# Side-chain edits in a minibinder against IscA

The target was the Fe-S cluster assembly iron-binding protein IscA from the Terrabacteria group.

Target sequence: MIEVTPDAKELFQSVEHPEGTVLRLDPVLDQETGQTQVGIAAGEPKADDQVIEHAGESLLHIAAPVSEALDGATINVVDTPEGPAIGIAPPETGPSENGPGGQG

Starting binder sequence: NYLRGMSFNEVMREFLRMMNKVLKRYERDELSEKQVLTEMRRIRREFLKDARPEFNIYIGAYFNFVLFFFKLLRRKKRRERKRKGKTGN

The predicted pose of the binder on its target:
């Protein structure tokens, strides 16, 4: 399963998408690299999706293959001089206390 | 090259900084849609080449997050051009 920080939940809450759809992380084939990557788009919810909720509302669905491939990763907010952005961090680094060099 | 010595967090923050700068220029009408995509792909190629290979899956994911937000901006601008009825000049 993938974790999502409170700050990232707030950003997803602000994203508009067509009625009857949900924001969804899904595998996508990238034509430039020829590799399957993680993408985000509006789509139909699926029964085996991991559902991320905030205050009783569904904010993000994560396709089962993505939730499995990135098990223990954290979706977070990355602050940049140009503003905040959505990121994802691997489980060994975590988004919280240890910083980049904590794993050595 | 400067990416080789950078940590995961430093690499991804720099990647997003460069990407967000491209999107801000697009929002200001300084870049065309084609120019944005060209720049985003150039940045991705540089990072895939120069950063540690274990970061590649994350570089790909971050690229697609930025691409999603670019498509939202593109749709907004296309609607604004249609609503304004800009023709001729």
């Amino acid at each position: 399963m993938i974790e999502v920080t409170p700050d990232a939940k707030e950003l997803f809450q602000s994203v508009e998408h067509p009625e009857g759809t949900v924001l969804r992380l899904d595998p996508v084939l990238d034509q430039e690299t020829g590799q399957t990557q993680v993408g985000i788009a509006a789509g139909e919810p699926k029964a085996d999706d991991q559902v991320i909720e905030h205050a009783g509302e569904s904010l993000l669905h994560i396709a089962a293959p993505v939730s499995e491939a990135l098990d223990g990763a954290t979706i977070n907010v990355v602050d940049t001089p140009e503003g905040p952005a959505i990121g994802i961090a691997p489980p060994e680094t975590g988004p919280s206390e240890n910083g980049p060099g904590g794993q050595g | 090259n400067y990416l080789r010595g950078m940590s995961f967090n430093e690499v991804m923050r720099e990647f997003l900084r460069m990407m967000n700068k491209v999107l801000k220029r697009y929002e200001r009408d300084e870049l065309s849609e084609k120019q944005v995509l060209t720049e985003m792909r150039r940045i991705r190629r540089e990072f895939l080449k120069d950063a540690r290979p274990e970061f590649n899956i994350y570089i790909g994911a971050y690229f697609n997050f930025v691409l999603f937000f670019f498509k939202l901006l593109r749709r907004k601008k296309r609607r604004e051009r249609k609503r304004k009825g800009k023709t001729g000049n």

All structures and binding outcomes described here came from computation, and none from experiment.

## Round 1: G60→Y and F69→P

The helix 3 edits G60→Y and F69→P together made predicted binding much weaker. Binder G60 had only grazed target Q37 and V38, and the tyrosine settled against Q37. Binder F69 had rested on target V15 and I86, whereas proline kept no stable contact. Proline also lacks the backbone amide hydrogen that a helix relies on, making it the likelier culprit, although the edits were not separated. The starting sequence remained the working design.

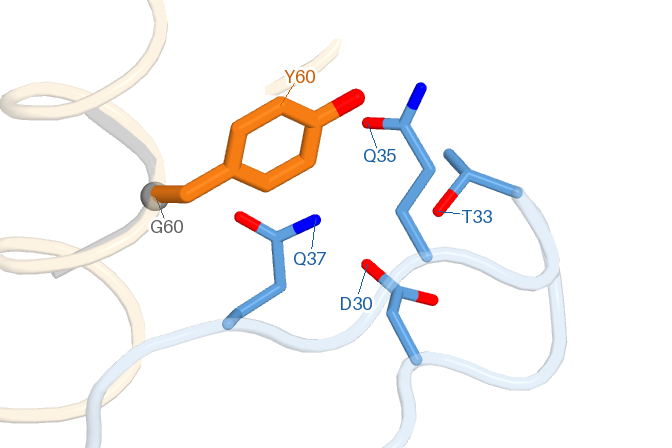
G60→Y near target D30, T33, Q35 and Q37, with the old side chain in gray, the new one in orange and target residues in blue. These views use one predicted model apiece and draw its polar contacts as dashes; some don't hold up in repeat predictions, and the text doesn't count them.

## Round 2: L16→P

L16→P, in helix 1, scored far below the working design and was discarded. The leucine had lain against target V78 and A85, and proline held neither. Binder N20 also lost target T80 and E82, and binder Y62 lost its hydrogen bond to the backbone of target I88. Helix 3 gained some packing, but the spread of the losses suggested that proline disturbed helix 1 as well as removing a hydrophobic contact.

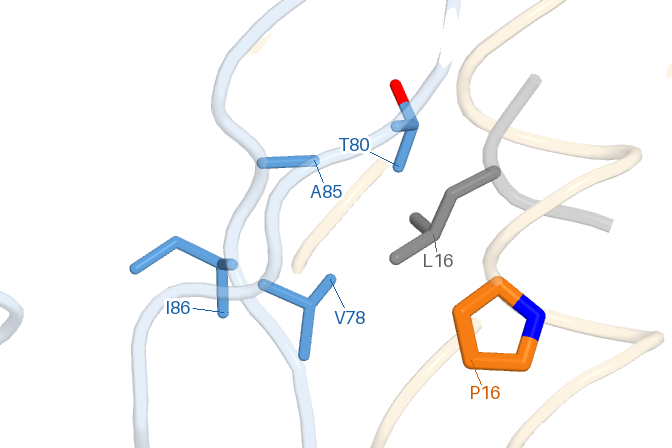
L16→P beside target V78, T80, A85 and I86.

## Round 3: Y62→R and N64→F

With Y62→R and N64→F in helix 3, predicted affinity decreased sharply, and neither edit was kept. Binder Y62 had covered target G87 and I88 and hydrogen-bonded to the I88 backbone. Binder N64 had bonded to target Q37 and the V38 backbone while lying against G39. The variant could not be placed reliably on the target, so its contacts were unknown. Phenylalanine cannot supply asparagine's hydrogen bonds and arginine lacks tyrosine's ring, so either edit could have been responsible.

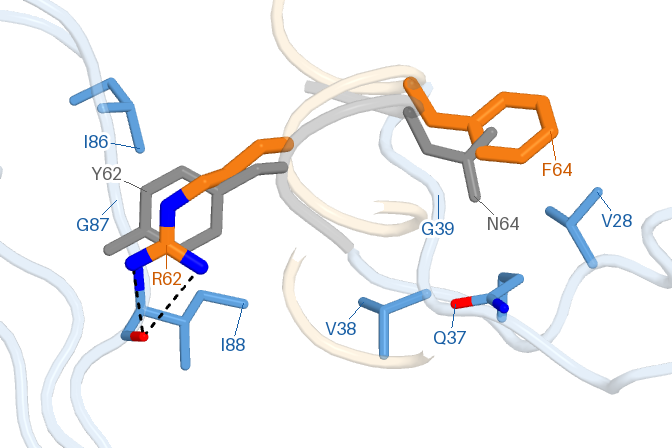
Y62→R and N64→F with target Q37, V38, G39, G87 and I88.

## Round 4: N20→K and F69→L

Pairing N20→K in helix 1 with F69→L in helix 3 left predicted binding about the same. The lysine stayed against target E82 and exchanged asparagine's hydrogen bond to target T80 for one to the P84 backbone. Leucine lost the phenylalanine's contacts with target V15 and I86, while binder L16 and F65 picked up target T80 and G87, respectively. Gains may have offset losses, and the working design was unchanged.

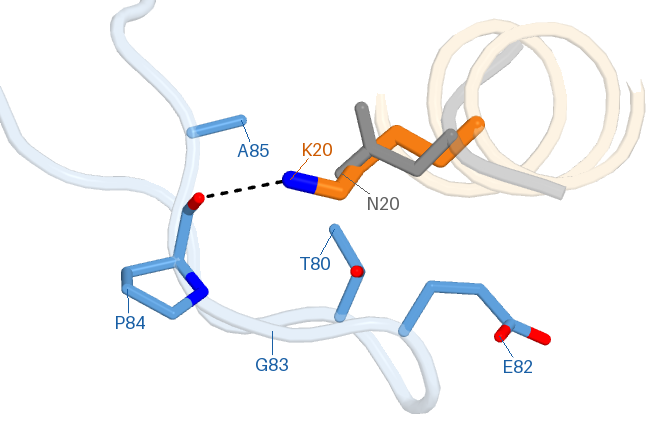
N20→K near target T80, E82 and P84.

## Round 5: R44→Y

The helix 2 edit R44→Y was predicted to be harmless, but brought no advantage and was not retained. Arginine's salt bridge with target D30 gave way to a hydrogen bond and packing with the same residue, and binder N64 lost its bond to target Q37. A positive charge at position 44 therefore appeared dispensable.

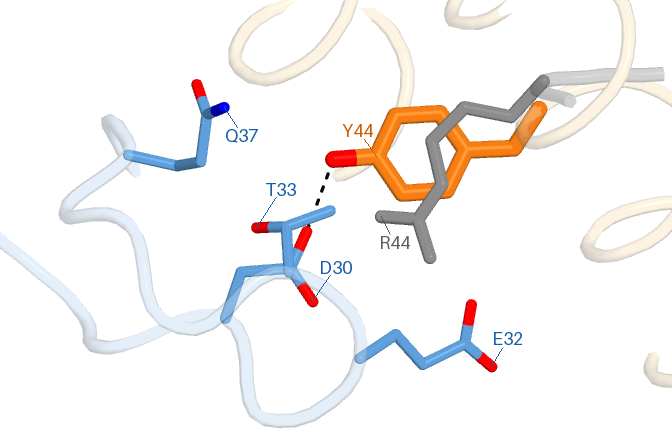
R44→Y among target D30, E32, T33 and Q37.

## Round 6: L72→D

Predicted affinity increased with L72→D in helix 3, and this variant became the working design. Leucine had sat against target V15, whereas aspartate only brushed V15 and E16. The gains lay elsewhere: binder R79 formed a salt bridge with target E16, and binder K21 met target E82. The aspartate's own contacts did not explain the result, which may have reflected a small shift in how the binder was seated.

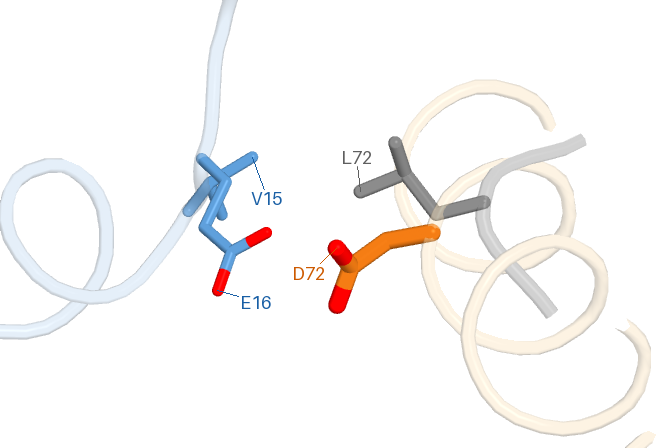
L72→D next to target V15 and E16.

## Round 7: R52→T

R52→T, in a binder loop, scored about level with the working design and was set aside. Arginine had hydrogen-bonded to the backbone of target N98 and G99, while threonine found no lasting partner. Those residues belong to the target's glycine-rich tail, which is probably flexible, so bonds to it may have been worth little.

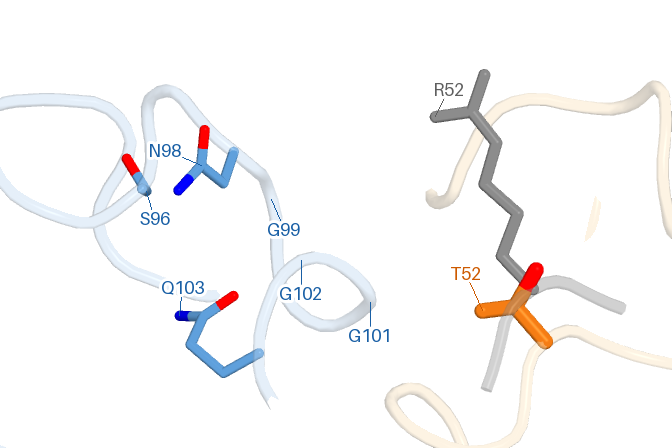
R52→T beside target S96, N98, G99 and G101.

## Round 8: G5→K and F69→M

Combining G5→K in a loop with F69→M in helix 3 gave a poorer predicted binder, which was dropped. Glycine had lightly touched target P100 and G101, and lysine made no consistent contact. Methionine failed to keep phenylalanine's hold on target V15 and I86. Elsewhere, binder R13 lost target V78 and binder R45 gained target E32. Loss of the ring was a plausible cause, but leucine had been tolerated there alongside N20→K, so the blame could not be assigned.

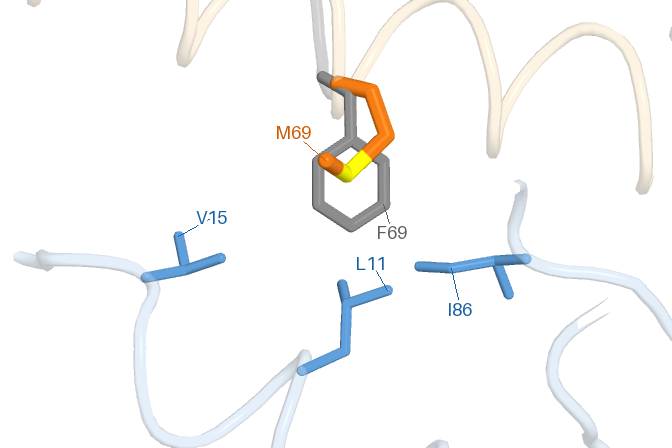
F69→M with target L11, V15 and I86.

## Round 9: F68→L

F68→L in helix 3 made predicted binding stronger and joined D72 in the working design. Phenylalanine had contacted target V15, L23 and I40. Leucine kept V15 and I40 and traded L23 for F12. Binder F65 also reached target F12, and binder D72 gained a hydrogen bond to the backbone of target E16. The smaller side chain, still hydrophobic, probably let the helix fit more closely into this nonpolar patch.

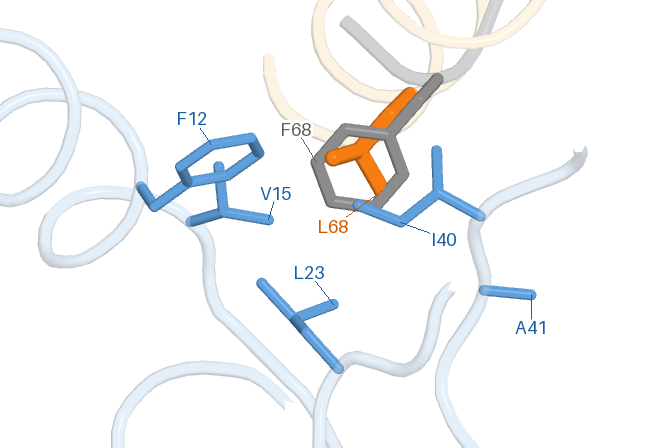
F68→L among target F12, V15, L23 and I40.

## Round 10: F8→E

F8→E, in helix 1, was predicted to be harmful and was not adopted. The ring had lain against target P90, but glutamate made no persistent contact. Binder R44 lost a hydrogen bond to target Q37, and new contacts from binder R17 to target T80 and binder N20 to the target P84 backbone did not compensate. Aromatic rings stack well on proline, an interaction that a carboxylate would be unlikely to replace.

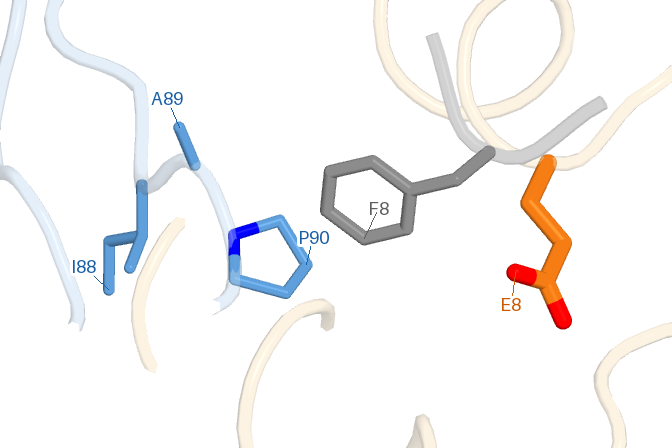
F8→E near target I88, A89 and P90.

## Round 11: F8→G

At the same position, F8→G also scored below the working design, so phenylalanine stayed. Contact with target P90 again disappeared, despite a new bond from binder N20 to the target P84 backbone. Glycine can loosen a helix, but the simplest reading of both rounds was that the missing ring mattered more than the added charge.

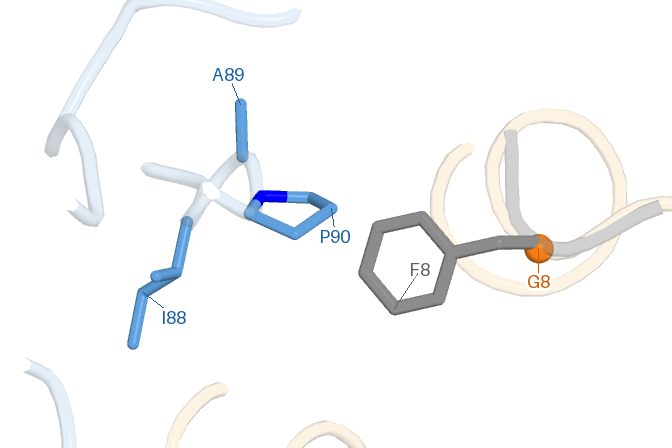
F8→G near target I88, A89 and P90.

## Round 12: D72→L

D72→L, which returned leucine to this helix 3 site with L68 now present, greatly decreased predicted affinity. Aspartate had rested on target V15 and bonded to the E16 backbone, despite the nearby negative charge of E16. Leucine only skimmed V15. Binder F65 and L68 lost target F12, and binder F69 lost target L11, although F65 gained target G87. Together with round 6, this suggested that aspartate helped position the helix, and it was retained.

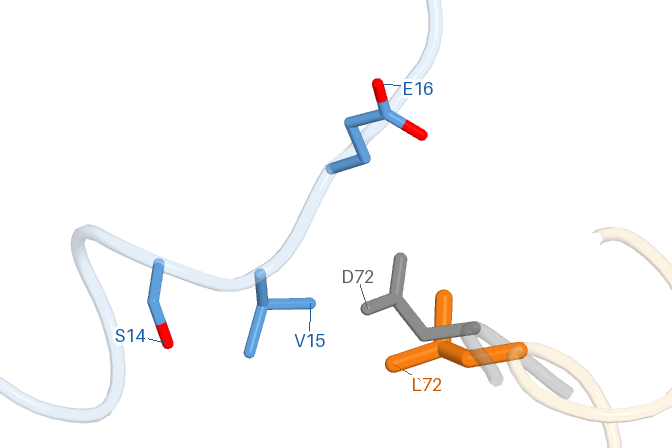
D72→L beside target S14, V15 and E16.

## Round 13: I57→H and A61→L

The helix 3 edits I57→H and A61→L produced a better predicted binder, and both entered the working design. Isoleucine had scarcely reached target L70, whereas histidine lay against target Q37 and hydrogen-bonded to it. Leucine kept alanine's contact with target V38 and extended to I88. Binder R17 gained target T80 and E82, binder N20 exchanged its bond to T80 for one to the E82 backbone, and binder R44 lost target D30 and Q37. Both new side chains seemed suited to their neighbours, but neither could be credited alone.

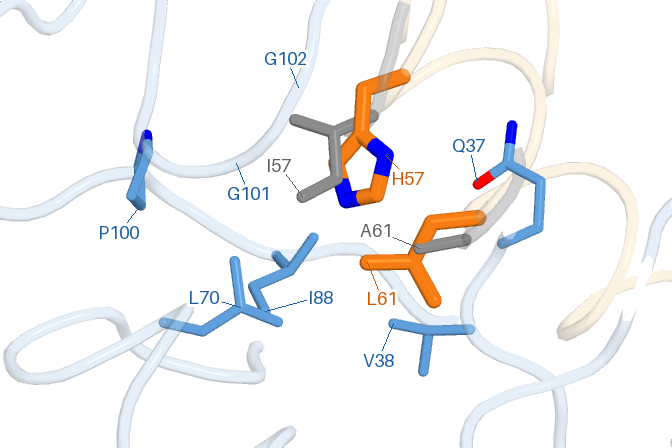
I57→H and A61→L with target Q37, V38, L70 and I88.

## Round 14: N20→M

Predicted affinity was essentially unchanged by N20→M in helix 1, and the edit was not carried forward. Asparagine had hydrogen-bonded to the backbone of target E82, G83 and P84, while methionine simply nestled against E82 and A85. Binder R17 lost target T80 and E82, and binder K24 lost its salt bridge with E82, but binder R44 regained one with target D30. This target loop appeared to accept packing in place of polar contacts.

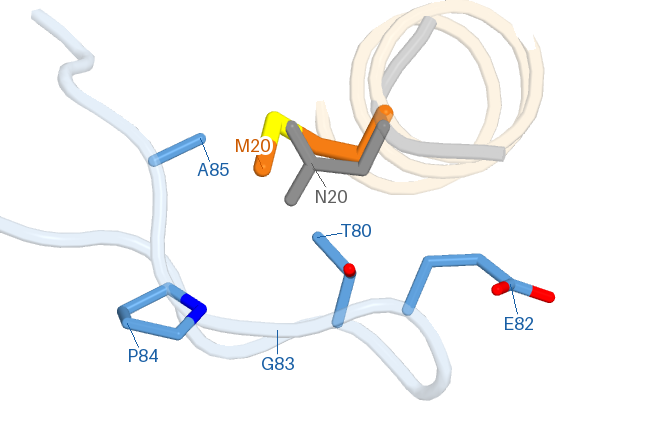
N20→M beside target E82, G83, P84 and A85.

## Round 15: K76→Y

K76→Y in helix 3 yielded a far poorer predicted binder and was rejected. Lysine had hydrogen-bonded to the backbone of target S14 and lain along E16. No dependable bound arrangement emerged for the variant, leaving the cause uncertain. A flexible, positive side chain may have suited this acidic edge better than a bulky ring.

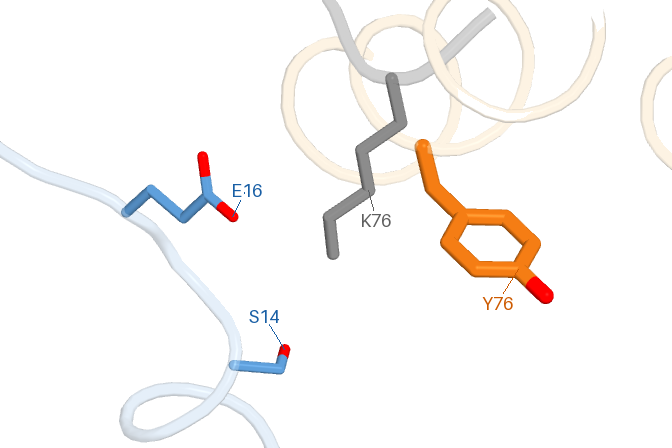
K76→Y near target S14 and E16.

## Round 16: L16→F and R75→H

L16→F in helix 1 and R75→H in helix 3 were together predicted to be very harmful, and neither was kept. Phenylalanine retained target V78 but contacted G87 instead of A85. Histidine replaced arginine's bond to the target E16 backbone with a side-chain bond and packing. Binder L68 gained target L23, but binder R13 lost target V78 and binder R17 lost target T80 and E82. These losses along helix 1 suggested crowding by the larger ring, though a cost from R75→H could not be excluded.

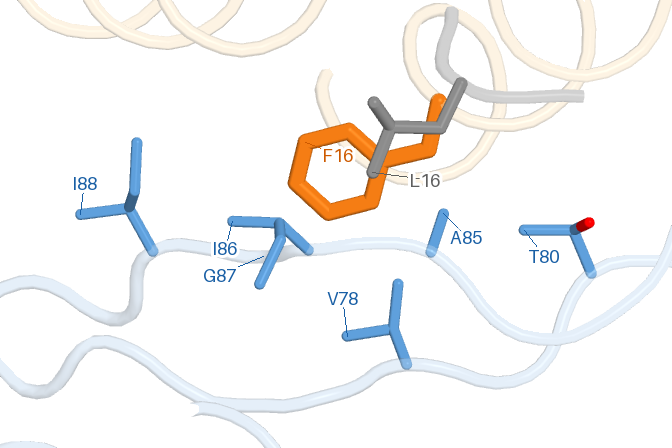
L16→F among target V78, T80, A85 and G87.

## The final design and what the predictions favored

The best design was that of round 13. It carried I57→H, A61→L, F68→L and L72→D, scored far above the start and had a confidently modelled interface.

Final binder sequence: NYLRGMSFNEVMREFLRMMNKVLKRYERDELSEKQVLTEMRRIRREFLKDARPEFNHYIGLYFNFVLLFFKDLRRKKRRERKRKGKTGN

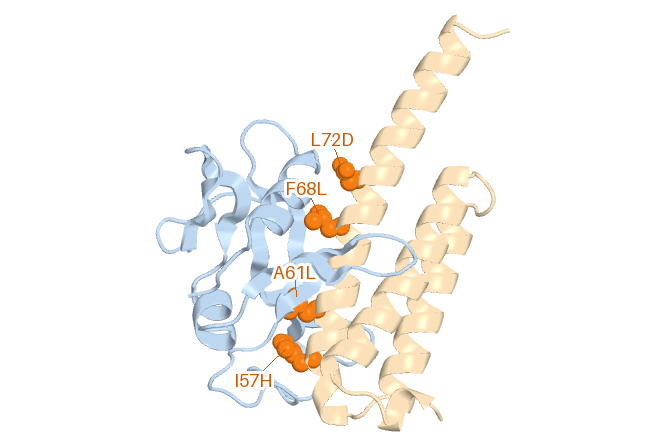
The whole final complex, with the target in pale blue, the binder in pale orange and side chains that differ from the start as orange spheres.

The predictions favored a hydrophobic face on binder helix 3, where L61, F65, L68 and F69 covered target L11, F12, V15, V38, I40, I86 and I88. Fit appeared to matter more than bulk, since leucine surpassed phenylalanine at position 68. Beside this face, binder H57, Y62 and N64 supplied hydrogen bonds to target Q37 and the backbones of I88 and V38, although none was tested alone. On helix 1, the preferred residues were an aromatic F8 against target P90 and L16 against target V78 and A85.

Near target S14 to E16, the predictions favored polar binder residues: aspartate over leucine at position 72 and lysine over tyrosine at 76, with R75 and R79 also engaging target E16. Binder positions 20, 44 and 52 tolerated the replacements tried. The predictions argued against proline in the contacting helices and against removing the ring at position 8. With less certainty, because the edits came in pairs, they also argued against phenylalanine at 16 or 64 and arginine at 62.